Mutating a minibinder against platelet-activating factor acetylhydrolase IB subunit alpha1

Target, platelet-activating factor acetylhydrolase IB subunit alpha1: MSEDSNPAASPTPCQDIQGDGRWMSLHNRFVSDSKGKEPDVLFVGDSLVQLLHEFEVWRKLFSPLHALNFGVGGDATQHVLWRLINGELDYINPKVVVLWVGTNNHGHTPEQICGGIMAIINVIHQKLPHAHTLVLVSYLSSYLSVTILKQEIKNSTIYYYFKIIQIISSYK

Starting binder: DFPEPFEELFAKLSESIEAAKKSGNPDDLIEAIIYMIPLMVYSFLQYAKGEITEEELEEKLKELPKQ

Folding the sequences together gives this model.
Amino acid sequence: MSEDSNPAASPTPCQDIQGDGRWMSLHNRFVSDSKGKEPDVLFVGDSLVQLLHEFEVWRKLFSPLHALNFGVGGDATQHVLWRLINGELDYINPKVVVLWVGTNNHGHTPEQICGGIMAIINVIHQKLPHAHTLVLVSYLSSYLSVTILKQEIKNSTIYYYFKIIQIISSYK
Amino acid sequence: DFPEPFEELFAKLSESIEAAKKSGNPDDLIEAIIYMIPLMVYSFLQYAKGEITEEELEEKLKELPKQ
Repeated sequence: MSEDSNPAASPTPCQDIQGDGRWMSLHNRFVSDSKGKEPDVLFVGDSLVQLLHEFEVWRKLFSPLHALNFGVGGDATQHVLWRLINGELDYINPKVVVLWVGTNNHGHTPEQICGGIMAIINVIHQKLPHAHTLVLVSYLSSYLSVTILKQEIKNSTIYYYFKIIQIISSYK
Repeated sequence: DFPEPFEELFAKLSESIEAAKKSGNPDDLIEAIIYMIPLMVYSFLQYAKGEITEEELEEKLKELPKQ
């Protein structure tokens, strides 16, 4: 399936349902916040990434790394893809990128979501070729999604935690 | 292998995994993932800085389920 025919891999700004421009304002703030900073770690994703900000681990372990948190509640893979293509990666050179997205891809198949995640990983690799990417897969029940990601990620600078996913998935 | 604050983090991770197994509540898995994230990130930072080898990194990540 080509990336052009996969909505999860087609860069898409979030629809402004409430008419207040909130999504675009958050995106523009992330771009602005990134200027003049030297984060060692970047977090990208949806509300699960935002949630990490509320845990003490952020203050104790990630703030000292000057970590940036680019979580936007409700984002699917195509929305994250759009933001990364449109400036959120242009001013920083983190050593580690954590990607946690896919939960909001309602109506997409596991293959489509994997395609979206792969498109995001490709953009990160193109713009930040020396960053190590940790991919957190939100689908713990889909063996196919894990198998596809495992086969498509063979770059030594891209790592993901599907060994950890397998441990959690073996929880029965 | 990890700084002392991470021993507490390993304990929280183990508790969260055990709670998720006991309750069957998927929200408990989210908490376990949140406690895994710092362990993974700091290991990758050590690797990116050349402080550990790729083999040592893989061993550190392998240990996460065994703690």

Every structure and outcome here is a computer prediction, with no lab measurement behind it.

1. Is E31→V/I33→T/A48→S predicted to make the binder stickier? Result: yes, stickier, and it becomes the baseline. All three sit in the binder's second helix and keep their respective target partners, F55, W100 and K95, while binder F44 picks up target Y160. Valine plausibly suits the oily ring of F55 better than charged glutamate, but no mutation can be credited alone.

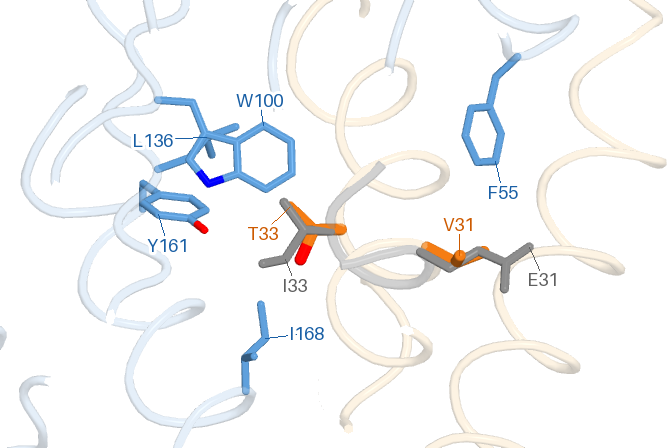
I33→T and E31→V near target F55 and W100, with old side chains gray, new ones orange and target residues blue. These views use one predicted model apiece and draw its polar contacts as dashes; some don't hold up in repeat predictions, and the text doesn't count them.

2. Should we expect K21→R/L64→F to leave binding intact, or change it? Result: leave it intact, so the baseline stays. In the first helix, arginine gives up lysine's contact with target Y171, apparently at little cost. Loop position 64 has no lasting target contact with either side chain.

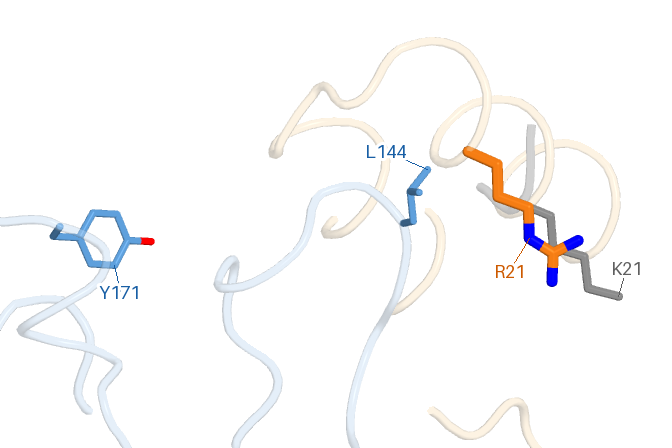
K21→R with target L144 and Y171.

3. Is F6→Y/P26→F a predicted improvement over the baseline? Result: yes, and both mutations are kept. Tyrosine in the first helix rests on target L61, as phenylalanine did. Early in the second helix, F26 reaches target Y139, where proline had no steady partner. That added aromatic contact may help offset binder Y42 losing target L61 and L65, including a hydrogen bond to the L61 backbone.

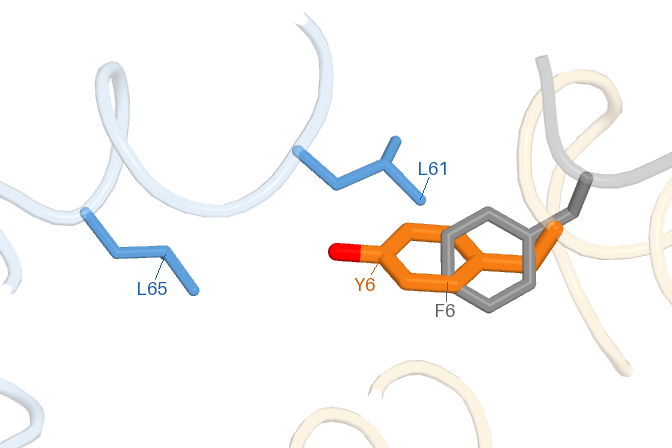
F6→Y beside target L61 and L65.

4. Does I30→K make the binder stickier in the model? Result: no, less sticky, so it is dropped. Isoleucine in the second helix touches target L48, W100 and Y139, whereas lysine keeps only L48. Binder L29 gains target I168, but binder M40 loses target F162. A charged tip is probably a poor match for this hydrophobic patch.

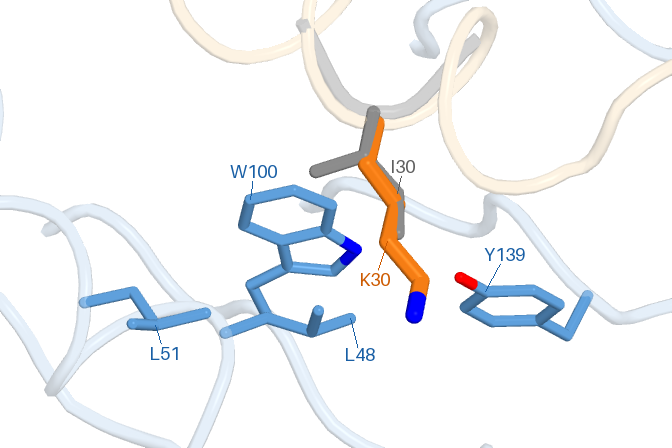
I30→K among target L48, L51, W100 and Y139.

5. Should M36→I/P38→M/V41→W preserve predicted binding, or change it? Result: change it, much for the worse. Along the second helix, position 36 trades target F162 for Y161, and 38 loses target V57. Tryptophan leaves valine's partners, target V41 and F62, for D40, L65, K95 and V96. The binder shifts, perhaps because the large ring cannot fit where valine sat.

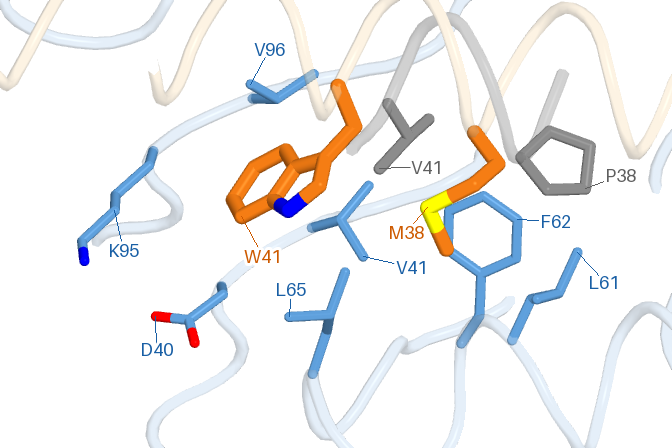
V41→W and P38→M near target V41, L61, F62, L65 and K95.

6. Is P38→A expected to improve on the baseline? Result: yes, an improvement, and it is carried forward. Proline touches target V57, L61 and F62, and alanine only F62. The binder resettles: its F2 lands on target L61, F62 and L65, while its Y6, I30 and I34 lose target L61, L48 and L51 respectively. Removing a mid-helix proline restores a backbone hydrogen-bond donor, and a small replacement may let the helix seat better.

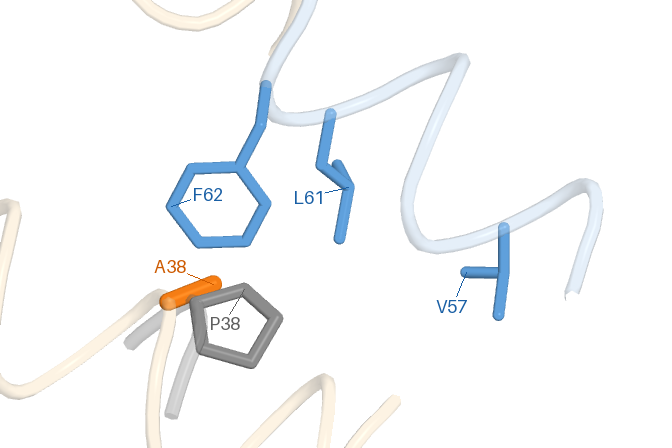
P38→A facing target V57, L61 and F62.

7. Is the binder predicted to be stickier with L29→M/F44→Y/E58→D? Result: no, about equally sticky, so the baseline stands. Methionine keeps target I167 and I168 and swaps Y171 for I164, one hydrophobic contact for another. Tyrosine retains target H132 and adds I158. Position 58, in the third helix, has no steady partner before or after.

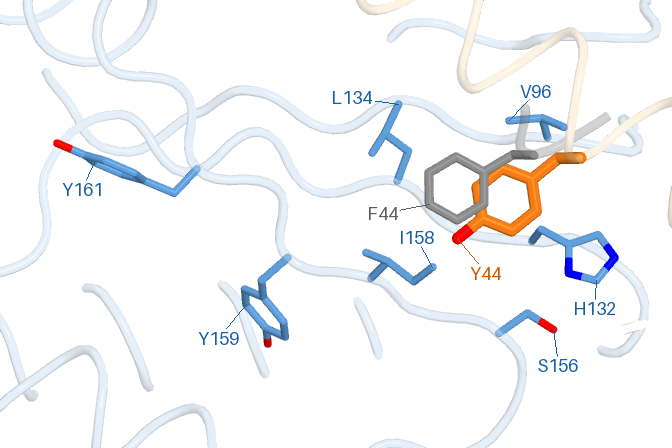
F44→Y near target H132, L134 and I158.

8. Should we expect L61→F/Q67→V to alter binding? Result: no, it stays intact, and neither mutation is kept. Binder position 61, in the third helix, goes from no stable contact to grazing target Y161. At the binder's tail, glutamine brushes target Q166 and I167, and valine only Q166. Such glancing contacts probably contribute little.

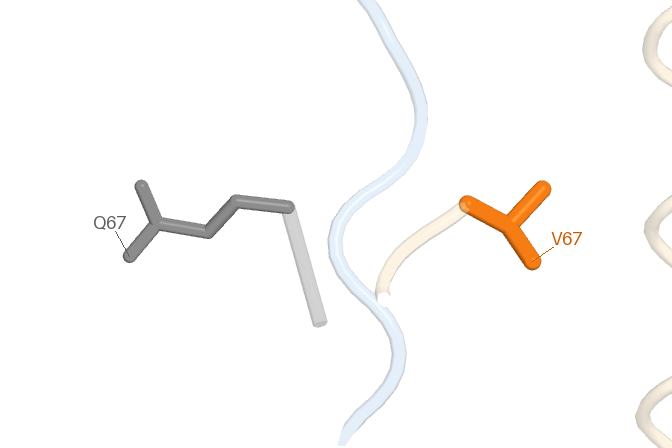
Q67→V, with the old binder laid onto the new pose and no target residue close enough to draw.

9. Does L9→P/V41→K beat the baseline in the prediction? Result: no, it is a large step backward. Binder L9 only skims target L61, while binder V41 nestles against target V41 and F62. The variant cannot be placed reliably on the target, so its contacts are unknown. Proline could break the first helix, and lysine could push a charge into an oily site.

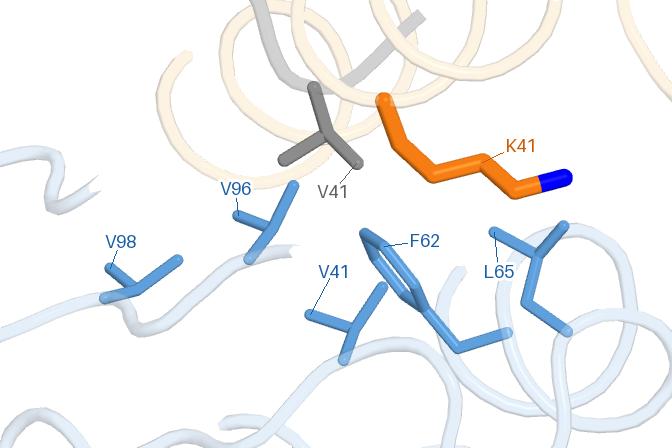
V41→K with target V41, F62, L65, V96 and V98.

10. Does I30→W/A38→V/P65→M give a stickier binder in the model? Result: no, about equally sticky, and it is set aside. Tryptophan extends isoleucine's contacts with target L51 and F55 to L48, L52, W100 and I168. Valine adds target L61, and methionine in the tail finds target Y160. But the binder moves, and its L29, V31 and T33 each lose a contact, so gains and losses may cancel.

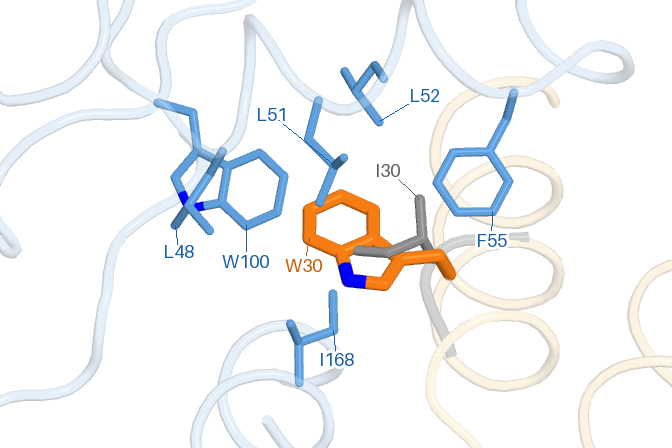
I30→W among target L48, L51, L52, F55, W100 and I168.

11. Is L61→M expected to leave binding intact, or change it? Result: leave it intact, with no change of baseline. The flexible methionine reaches from the third helix to target Y160, where leucine had no steady partner. This peripheral contact seems to be worth little.

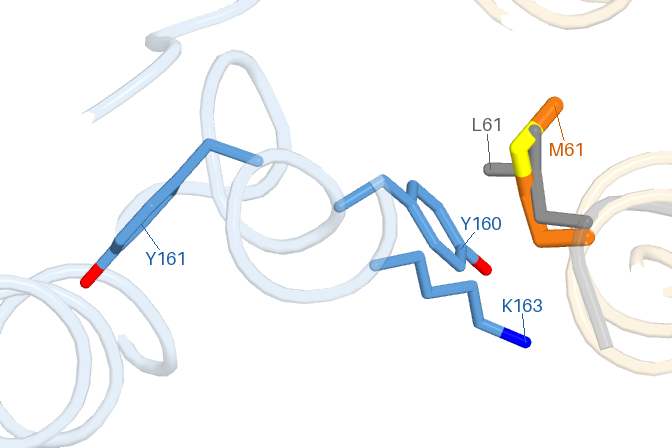
L61→M near target Y160, Y161 and K163.

12. Is F2→V/K12→P/I30→F a predicted improvement? Result: no, a step backward. Valine in the opening loop loses phenylalanine's hold on target L61, F62 and L65. Position 12 has no steady target contact either way, but proline may strain the first helix. F30 adds target L52, W100 and I168 as the binder shifts, which does not rescue the variant.

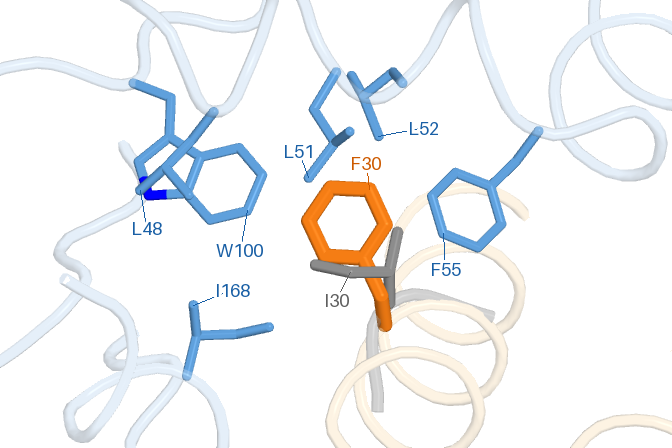
I30→F among target L51, L52, F55, W100 and I168.

13. Should K12→V/F44→A make the binder stickier, by prediction? Result: no, about equally sticky, so it is not adopted. Position 12 still has no lasting partner. Alanine at 44 exchanges target H132 for V96 and L134 on the neighboring strands, suggesting that an aromatic ring is dispensable here.

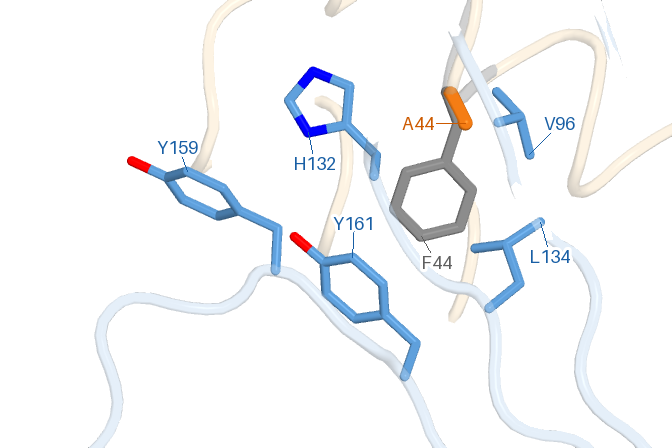
F44→A beside target V96, H132 and L134.

14. Should we expect F2→Y/D27→K/A38→D to preserve binding, or change it? Result: change it, for the worse. The binder shifts, and tyrosine keeps only target L65, losing L61 and F62. Position 27 stays on target F55 despite its reversed charge. Aspartate at 38 meets target L61 as well as F62, and placing a charge against those oily residues is a likely cost.

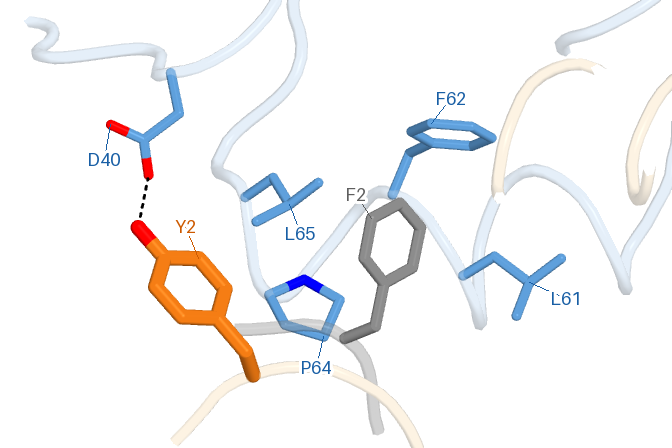
F2→Y near target L61, F62, P64 and L65.

15. Does the model favor D1→I/F44→I/E54→Y over the baseline? Result: no, it is on par and is not kept. The binder's first residue skims target P64 and L65 either way, and Y54 in the third helix newly grazes target I158. Isoleucine at 44 keeps target H132 and adds V96 and L134, again suggesting a tolerant position.

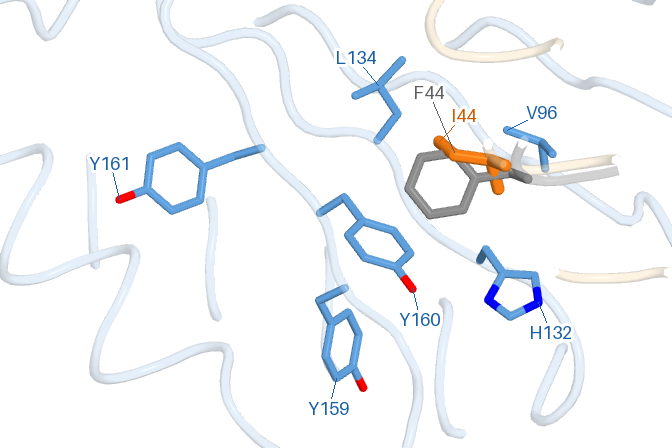
F44→I beside target V96, H132 and L134.

16. Is F2→L/I30→L/I34→K predicted to make the binder stickier? Result: no, far less sticky. Leucine at 2 loses target L61, F62 and L65, and leucine at 30 keeps target F55 but drops L51. Lysine at 34 loses target W58 and brings a charge among L52, F55 and V57. Hydrophobic packing suffers at all three sites, so the blame cannot be divided.

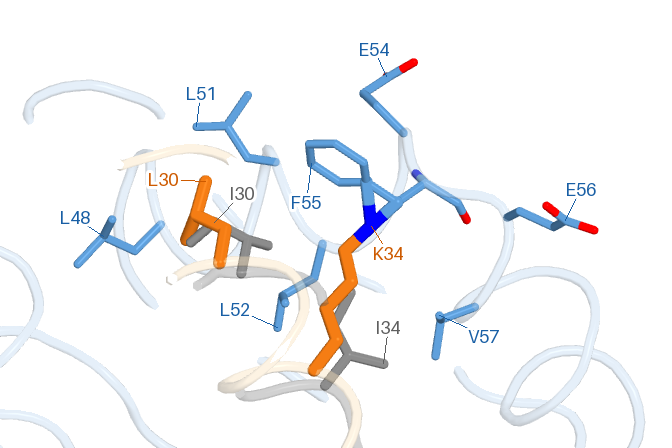
I34→K and I30→L near target L51, L52, F55 and V57.

17. Should L29→A/F44→T leave predicted binding intact, or change it? Result: leave it intact, and the baseline holds. Alanine loses target I168 but still touches I167 and Y171. Threonine keeps target H132 and adds V96, while binder M40 gains target L136. Neither position seems to need bulk.

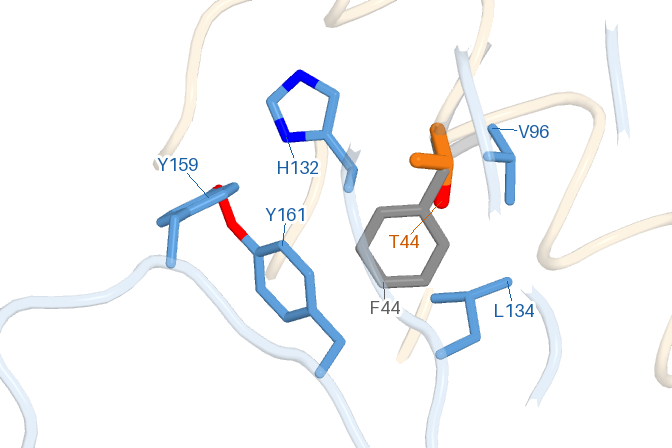
F44→T beside target V96, H132 and L134.

18. Is D1→V/N25→Y/T33→W expected to be an improvement? Result: no, a step backward. Loop positions 1 and 25 lose their faint contacts with target P64/L65 and Y171 respectively. Tryptophan at 33 adds target L136 to W100, and binder Y42 regains its hydrogen bond to the target L61 backbone. However, binder F2 slips off target L61 and F62, perhaps because the bulky ring disturbs how the helix sits.

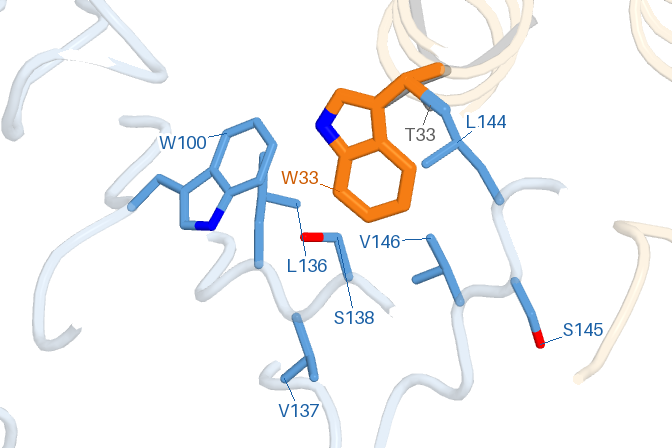
T33→W near target W100 and L136.

19. Does M36→W/Y47→R make the binder stickier in the model? Result: no, far less sticky. Tryptophan reaches target L136 and F162, where the baseline's methionine has no steady contact, while arginine loses tyrosine's contact with target H132. The binder shifts, pulling its F2 off target L61 and F62 and its L29 off target Y171. Either the added bulk or the lost ring could be responsible.

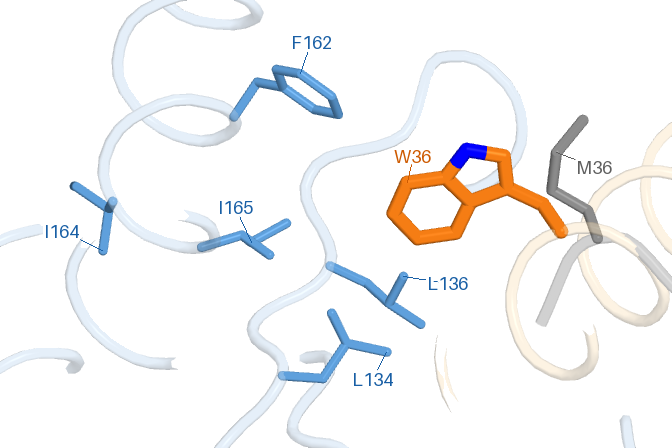
M36→W near target L134, L136 and F162.

The best design is variant 6, which carries F6→Y/P26→F/E31→V/I33→T/P38→A/A48→S. It is predicted to bind far better than the start, with a confidently modelled interface.

Final binder: DFPEPYEELFAKLSESIEAAKKSGNFDDLIVATIYMIALMVYSFLQYSKGEITEEELEEKLKELPKQ

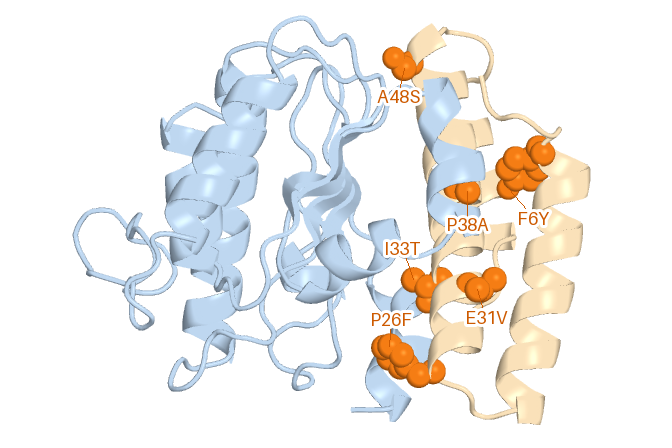
The final complex, with the target pale blue, the binder pale orange and side chains that differ from the start as orange spheres.

The predictions favor a long hydrophobic helix face laid across the target's helices and strands. Binder I30, V31 and I34 cover the patch around target L51, L52, F55, V57 and W58. Binder I37 meets target F43 and L136, binder V41 meets target V41 and F62, and binder L45 meets target L65, K95 and V96. Nonpolar side chains of moderate size suit this stretch, with small residues at 33, against target W100, and at 38, against target F62. Alanine for proline at 38 is the only gain traced to a single mutation.

At the edges, the predictions favor keeping phenylalanine at binder position 2, on target L61, F62 and L65, and tyrosine at 47, on target H132, though neither was mutated alone. Positions 29 and 44 accept large or small residues, and extra contacts from the third helix bring no clear gain.

The predictions argue against charges at binder positions 30, 34, 38 and 41, tryptophan at 33, 36 and 41, and new prolines in the first helix. Of these, only lysine at 30 was tested by itself, so the rest are inferences from combined mutations.